# Editing a nanobody against a cyanobacterial HMA domain-containing protein

The target, an HMA domain-containing protein from Cyanobacteriota (possibly a single domain of it): MTLQLTRDFTIEVIDLNRVEIMTLQFKVPNMACSACGDTITKAIKAIDPVATVQTNSKTKLVEVDTQASEAEILQAITEAGYTVA

The starting nanobody, numbered sequentially along its chain: QVQLQESGGGLVAAGGSLRLSCAASGNVDSISISGWYRQAPGKERELVASISFFGRPYYADSVKGRFTISRDNAKNTVYLAMASLKPEDTAVYYCAAATLYLISGLRLREKDVDYWGQGTQVTVSS

The predicted pose of the binder on its target:
């Protein structure tokens, strides 16, 4: 693996190759409609702009692929006014 | 309550294919992740594959490339397509589902399973 960054991603590539992309699944009981899902998505992407987010207001499920920590994701959702059970 | 009903097991020659089905009924909207476990004689029960509500799969290393898990949300059914079957795949296969409010990862851990099916036998003859 090449290790050079200039701004400089190559020095950090070893560390980035060890960054875990994790999948989180959780329920948001007060996600009542698709617009709530959009708000939750925006809150998560403010923490991790490259996160993948899927929501379903019938099942109340949110699924996130993210490099951010679980705690950061859950805090962002709570600050947006939603409950994570 | 959720009930899980497996079907599709049976006897098949090595190299053959089978497709297992797991129909869920009851409070199916509560299910966050589903999967298939198997238990061969004399062995511990092991995860084969799991799938999130949104269709994201996980596979055990022993079945990658040969098995495909999928789901049909309109039918509340999860499938396991098994190809290139080996005698080592002989086991009772169990459908499993979790309803936990927070799950990290796509791998369905046995301790997190809330509902099990009764199991279906798969026998692969050499």
């Amino acid at each position: 693996m090449t290790l050079q960054l200039t701004r400089d991603f190559t020095i950090e590539v070893i560390d980035l190759n060890r960054v875990e992309i994790m999948t989180l699944q959780f329920k948001v009981p007060n996600m009542a409609c698709s617009a709530c899902g959009d708000t939750i998505t925006k809150a998560i992407k403010a923490i991790d702009p490259v996160a993948t987010v899927q929501t379903n207001s019938k099942t109340k499920l949110v699924e996130v692929d993210t490099q951010a920590s679980e705690a950061e994701i859950l805090q962002a959702i709570t600050e947006a006014g939603y409950t994570v059970a | 309550q959720v009930q899980l009903q497996e079907s599709g097991g049976g006897l098949v020659a090595a190299g053959g294919s089978l497709r297992l089905s797991c129909a869920a009924s009851g409070n199916v909207d509560s299910i966050s992740i589903s999967g298939w476990y198997r238990q061969a004689p004399g062995k511990e029960r092991e995860l084969v594959a799991s799938i999130s509500f949104f269709g994201r799969p996980y596979y055990a290393d022993s079945v990658k490339g040969r098995f495909t898990i999928s789901r049909d949300n309109a039918k509340n059914t999860v499938y396991l397509a098994m190809a290139s079957l080996k005698p080592e795949d002989t086991a009772v296969y169990y459908c499993a589902a979790a309803t936990l409010y927070l799950i990290s990862g796509l791998r369905l851990r046995e301790k997190d399973v809330d509902y099990w099916g009764q199991g279906t036998q798969v026998t692969v003859s050499s």

All structures and outcomes here were predicted by computer, and none was measured in an experiment.

## Step 1: Y101T/S104R

With Y101T/S104R in CDR3, the nanobody was predicted to bind better than the starting design. Thr101 kept the tyrosine's backbone hydrogen bond to target Lys27, stopped packing against that residue, and added a hydrogen bond to the backbone of target Ala85. Where Ser104 had only grazed the surface, Arg104 formed a salt bridge with target Glu70, which lost its contact with binder Leu102.

Either edit could have driven the gain, and both entered the running best.

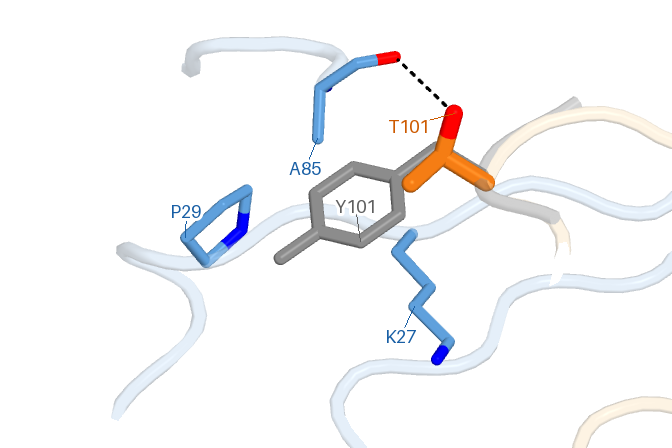
Y101T beside target Lys27, Pro29 and Ala85, with the old side chain in gray, the new one in orange and target residues in blue. Dashes in these pictures mark polar contacts in a single prediction; some don't hold up in repeat predictions, and the text doesn't count them.

## Step 2: D29G

D29G, in CDR1, was predicted to bind far worse than the running best and was dropped. Asp29 had rested against target Lys58 and Thr59, whereas glycine only brushed Thr59. Binder Thr99 also lost its backbone hydrogen bond to target Lys27. Glycine allows unusual backbone freedom, so it may have loosened the loop.

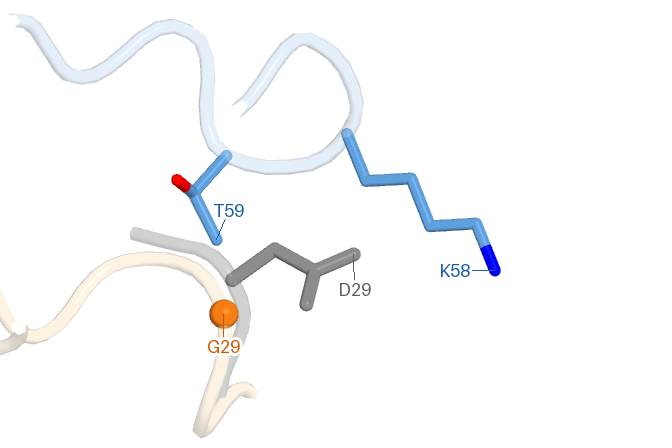
D29G near target Lys58 and Thr59.

## Step 3: R56K

The CDR2 edit R56K was predicted to bind better and was carried forward. Arg56 had formed salt bridges with target Glu63 and Asp65, while lysine, in this model, paired with Asp65 and lay against it. Binder Ser32 gained contact with target Leu61, though binder Thr99 lost its hydrogen bond to target Lys27. Both side chains offer this acidic patch a positive charge, and the contacts did not clearly explain lysine's advantage.

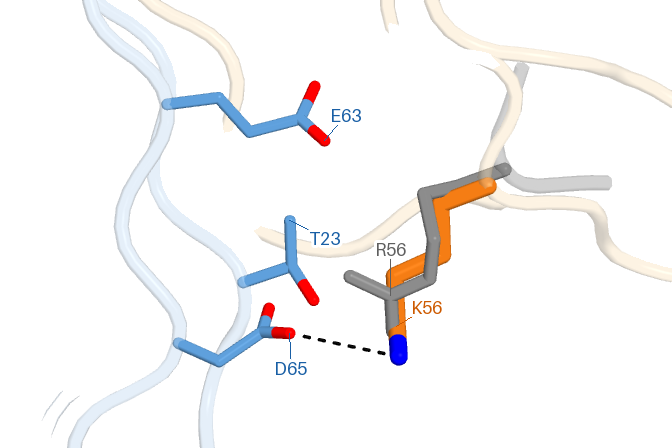
R56K with target Thr23, Glu63 and Asp65.

## Step 4: I103L

I103L, in CDR3, gave a design predicted to bind better, which became the running best. Both residues made a backbone hydrogen bond with target Gln25 and packed against it; elsewhere, binder Asp29 lost contact with target Thr59. Leucine branches farther from the backbone and may have fitted more comfortably along the target strand, but no new contact accounted for the gain.

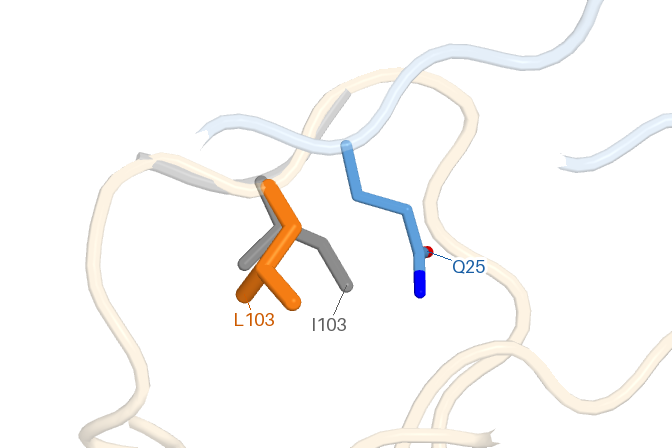
I103L next to target Gln25.

## Step 5: R104G

With R104G, the nanobody was predicted to bind far worse, so arginine stayed. Arg104 had lain across target Met22 and Leu24 while pairing with Glu70 on a target helix. Glycine kept only a faint touch on target Thr23, and binder Leu103 stopped packing against target Gln25. Arginine's length and charge probably both mattered, although added loop flexibility may also have hurt.

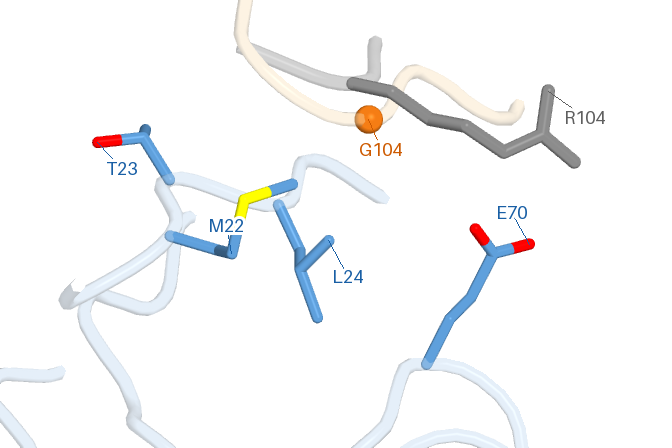
R104G among target Met22, Thr23, Leu24 and Glu70.

## Step 6: S32M

S32M, in CDR1, left predicted binding about the same and was not kept. Ser32 had touched target Leu61 and made a backbone hydrogen bond to target Gln25. Methionine lost that bond but spread over target Gln25, Phe26, Lys27 and Leu61, and binder Thr99 and Thr101 gained hydrogen bonds to the target. The broader contact brought no net benefit.

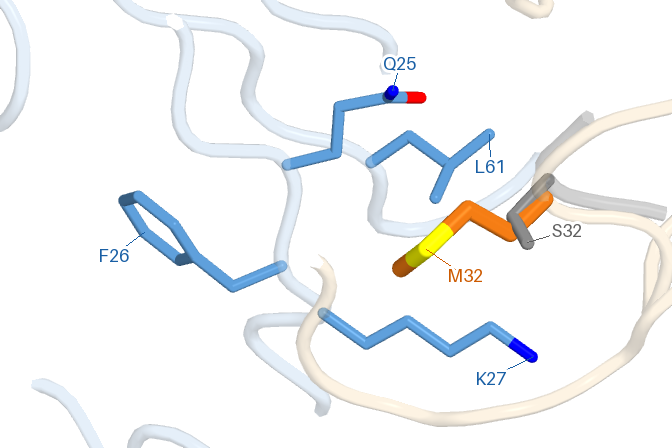
S32M with target Gln25, Phe26, Lys27 and Leu61.

## Step 7: F53Y

The F53Y variant was predicted to bind about as well as the running best, which stayed unchanged. At this CDR2 position, both rings sat against target Asn56, Thr59 and Leu61. Tyrosine added a hydrogen bond to that asparagine, which perhaps only repaid the cost of taking its hydroxyl out of water.

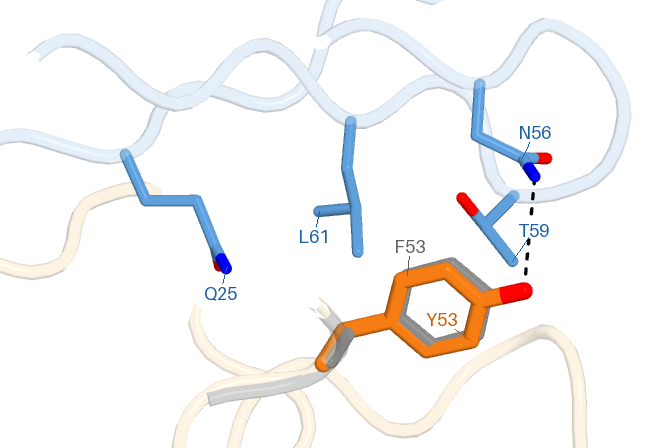
F53Y beside target Gln25, Asn56, Thr59 and Leu61.

## Step 8: L100D

L100D, in CDR3, was predicted to bind worse and was discarded. Leu100 had only skimmed target Lys27, and aspartate made no lasting target contact despite carrying the opposite charge to that lysine. So small a contact change explained little; a short, charged side chain may have unsettled the binder's own loop.

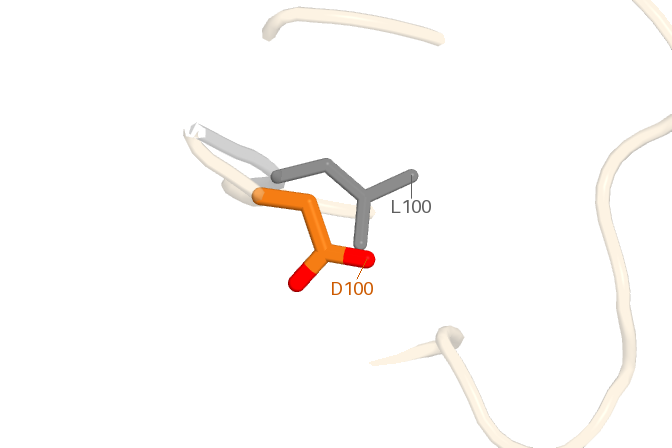
L100D, with no target residue close enough to be drawn.

## Step 9: L100F/R104Q

Together, L100F/R104Q were predicted to bind far worse, and neither edit was kept. Phe100, like leucine, hardly reached target Lys27. Gln104 still touched target Leu24 but lost target Met22, and a neutral hydrogen bond replaced the salt bridge to target Glu70. Given step 5, losing arginine was the likelier cause, though the pair did not isolate it.

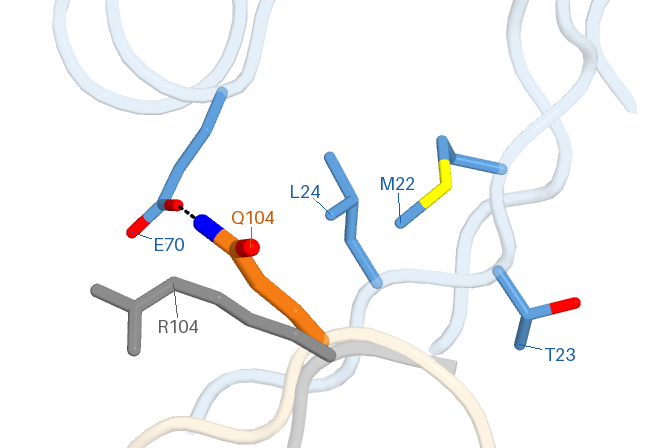
R104Q with target Met22, Thr23, Leu24 and Glu70.

## Step 10: F54R

After F54R in CDR2, the design was predicted to bind far worse, and phenylalanine was retained. Its ring had covered target Gln54, Thr55, Asn56, Leu61 and Glu63. Arginine gave up much of that coverage for a hydrogen bond to target Thr52 and salt bridges to target Glu63 and Asp65. Meanwhile, binder Lys56 lost its own bridge to Glu63, suggesting that the new charge competed for a partner already in use.

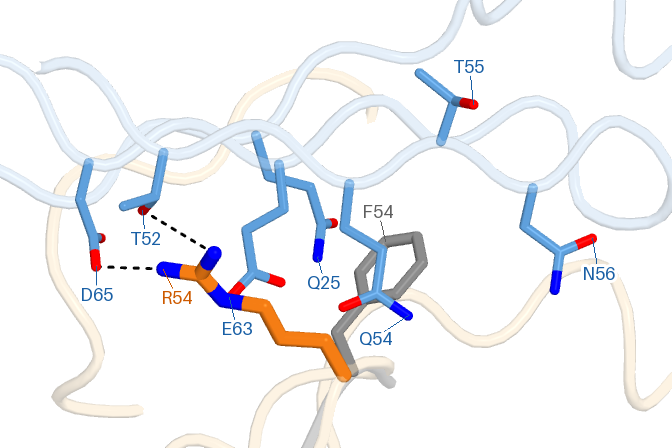
F54R amid target Thr52, Gln54, Thr55, Asn56, Glu63 and Asp65.

## Step 11: D29K

Predicted binding was essentially unchanged by D29K, and the running best stood. Aspartate had leaned on target Lys58, while lysine only brushed that residue and target Thr59. Since a reversed charge and a lighter contact were tolerated, glycine's penalty in step 2 more likely came from the backbone than from a lost attraction.

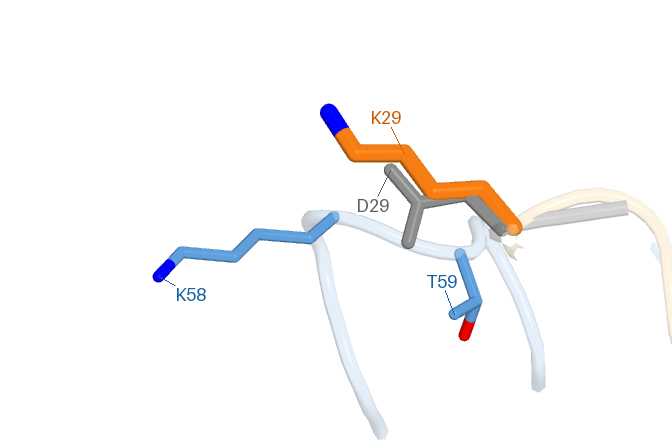
D29K near target Lys58 and Thr59.

## Step 12: L100M

L100M was predicted to bind about the same and was not adopted. Methionine made the same glancing contact with target Lys27 as leucine, and binder Arg104 gained packing against target Glu70. The two hydrophobic side chains seemed interchangeable at this edge of the interface.

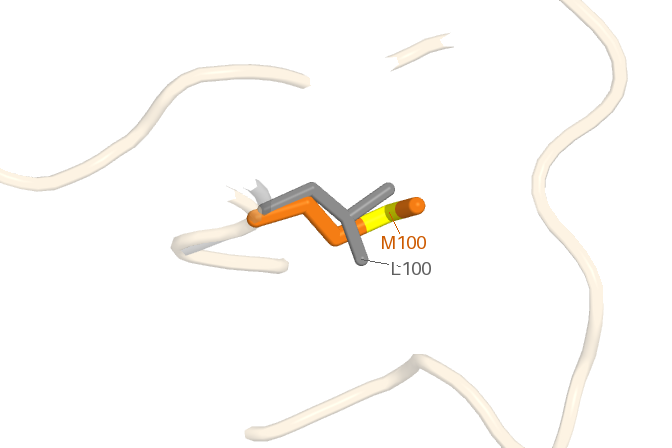
L100M, with no target residue near enough to appear.

## Step 13: F53L

The nanobody carrying F53L was predicted to bind worse, so Phe53 remained. Leucine reached the same target residues, Asn56, Thr59 and Leu61, but binder Ser30 lost its backbone hydrogen bond to target Lys27. With tyrosine tolerated earlier, this suggested that a broad aromatic ring filled the site better than a smaller, branched side chain.

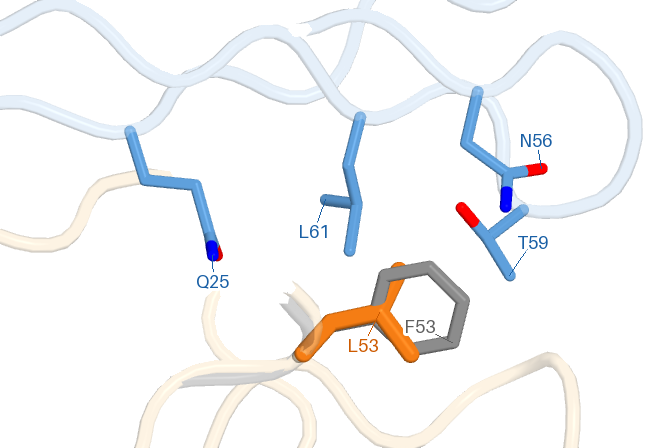
F53L beside target Gln25, Asn56, Thr59 and Leu61.

## Step 14: K56I

K56I was predicted to bind worse and was set aside. In the running best, Lys56 formed salt bridges with both target Glu63 and Asp65. Isoleucine made neither and only grazed target Gln54 and Glu63, probably leaving the acidic patch short of a positive partner.

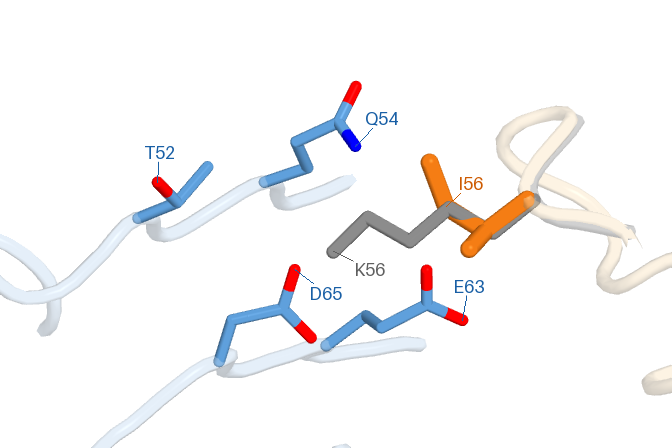
K56I with target Thr52, Gln54, Glu63 and Asp65.

## Step 15: L100Q

L100Q made no real difference to predicted binding, and leucine stayed. Glutamine touched target Lys27 as lightly as leucine had. Binder position 100 therefore accepted a polar residue, pointing to aspartate's charge or shorter shape as the likely problem in step 8.

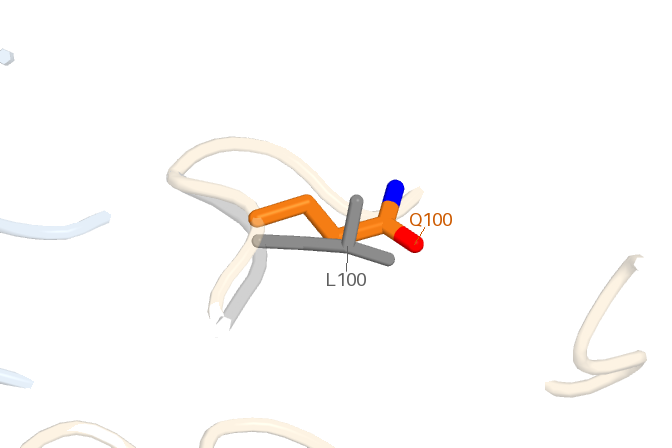
L100Q, with no target residue within drawing distance.

## Step 16: S32H/K56R

The S32H/K56R pair was predicted to bind far worse and was not carried forward. His32 kept serine's contact with target Leu61 but lost the hydrogen bond to target Gln25. Arg56 kept the salt bridge to target Asp65 but not to Glu63. Binder Asp29, Ser30 and Thr101 also lost contacts with target Lys58, Lys27 and Ala85, respectively. Step 3 had already favored lysine over arginine, but histidine's share of the decline remained unknown.

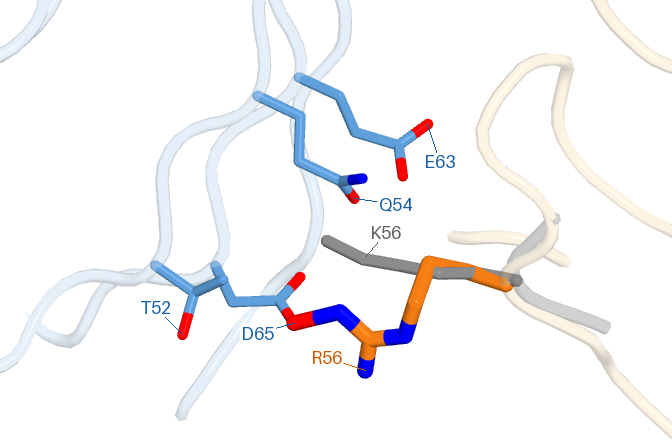
K56R near target Thr52, Gln54, Glu63 and Asp65.

## The final design

The overall best was the design from step 4, carrying R56K/Y101T/I103L/S104R. It was predicted to bind far better than the start, and its interface was modelled with confidence.

Final sequence: QVQLQESGGGLVAAGGSLRLSCAASGNVDSISISGWYRQAPGKERELVASISFFGKPYYADSVKGRFTISRDNAKNTVYLAMASLKPEDTAVYYCAAATLTLLRGLRLREKDVDYWGQGTQVTVSS

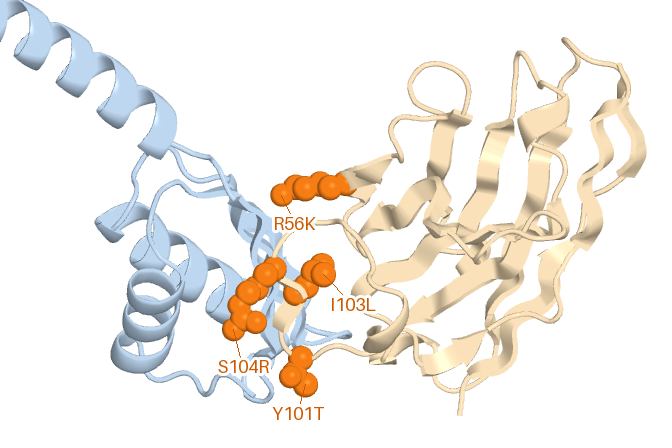
The whole final complex, with the target in pale blue, the binder in pale orange and side chains that differ from the start as orange spheres.

## What this target wants from a binder

The predictions favored a CDR3 running alongside a target strand, with binder Thr101, Leu103 and Gly105 making backbone hydrogen bonds to target Lys27, Gln25 and Thr23. Leucine was preferred to isoleucine at 103, while threonine at 101 was never tested alone. Position 104 did best with a long, positive arginine that covered target Met22 and Leu24 and reached Glu70.

In CDR2, the models favored an aromatic ring at 53 and phenylalanine at 54, over the patch around target Asn56 and Leu61. Beside them, lysine at binder position 56 suited target Glu63 and Asp65 better than arginine or isoleucine did.

Binder positions 29, 32 and 100 tolerated some substitutions without benefiting from them. The predictions argued against glycine at 29 or 104, aspartate at 100, leucine at 53, removing the charge at 56, and trading the ring at 54 for arginine's extra salt bridges.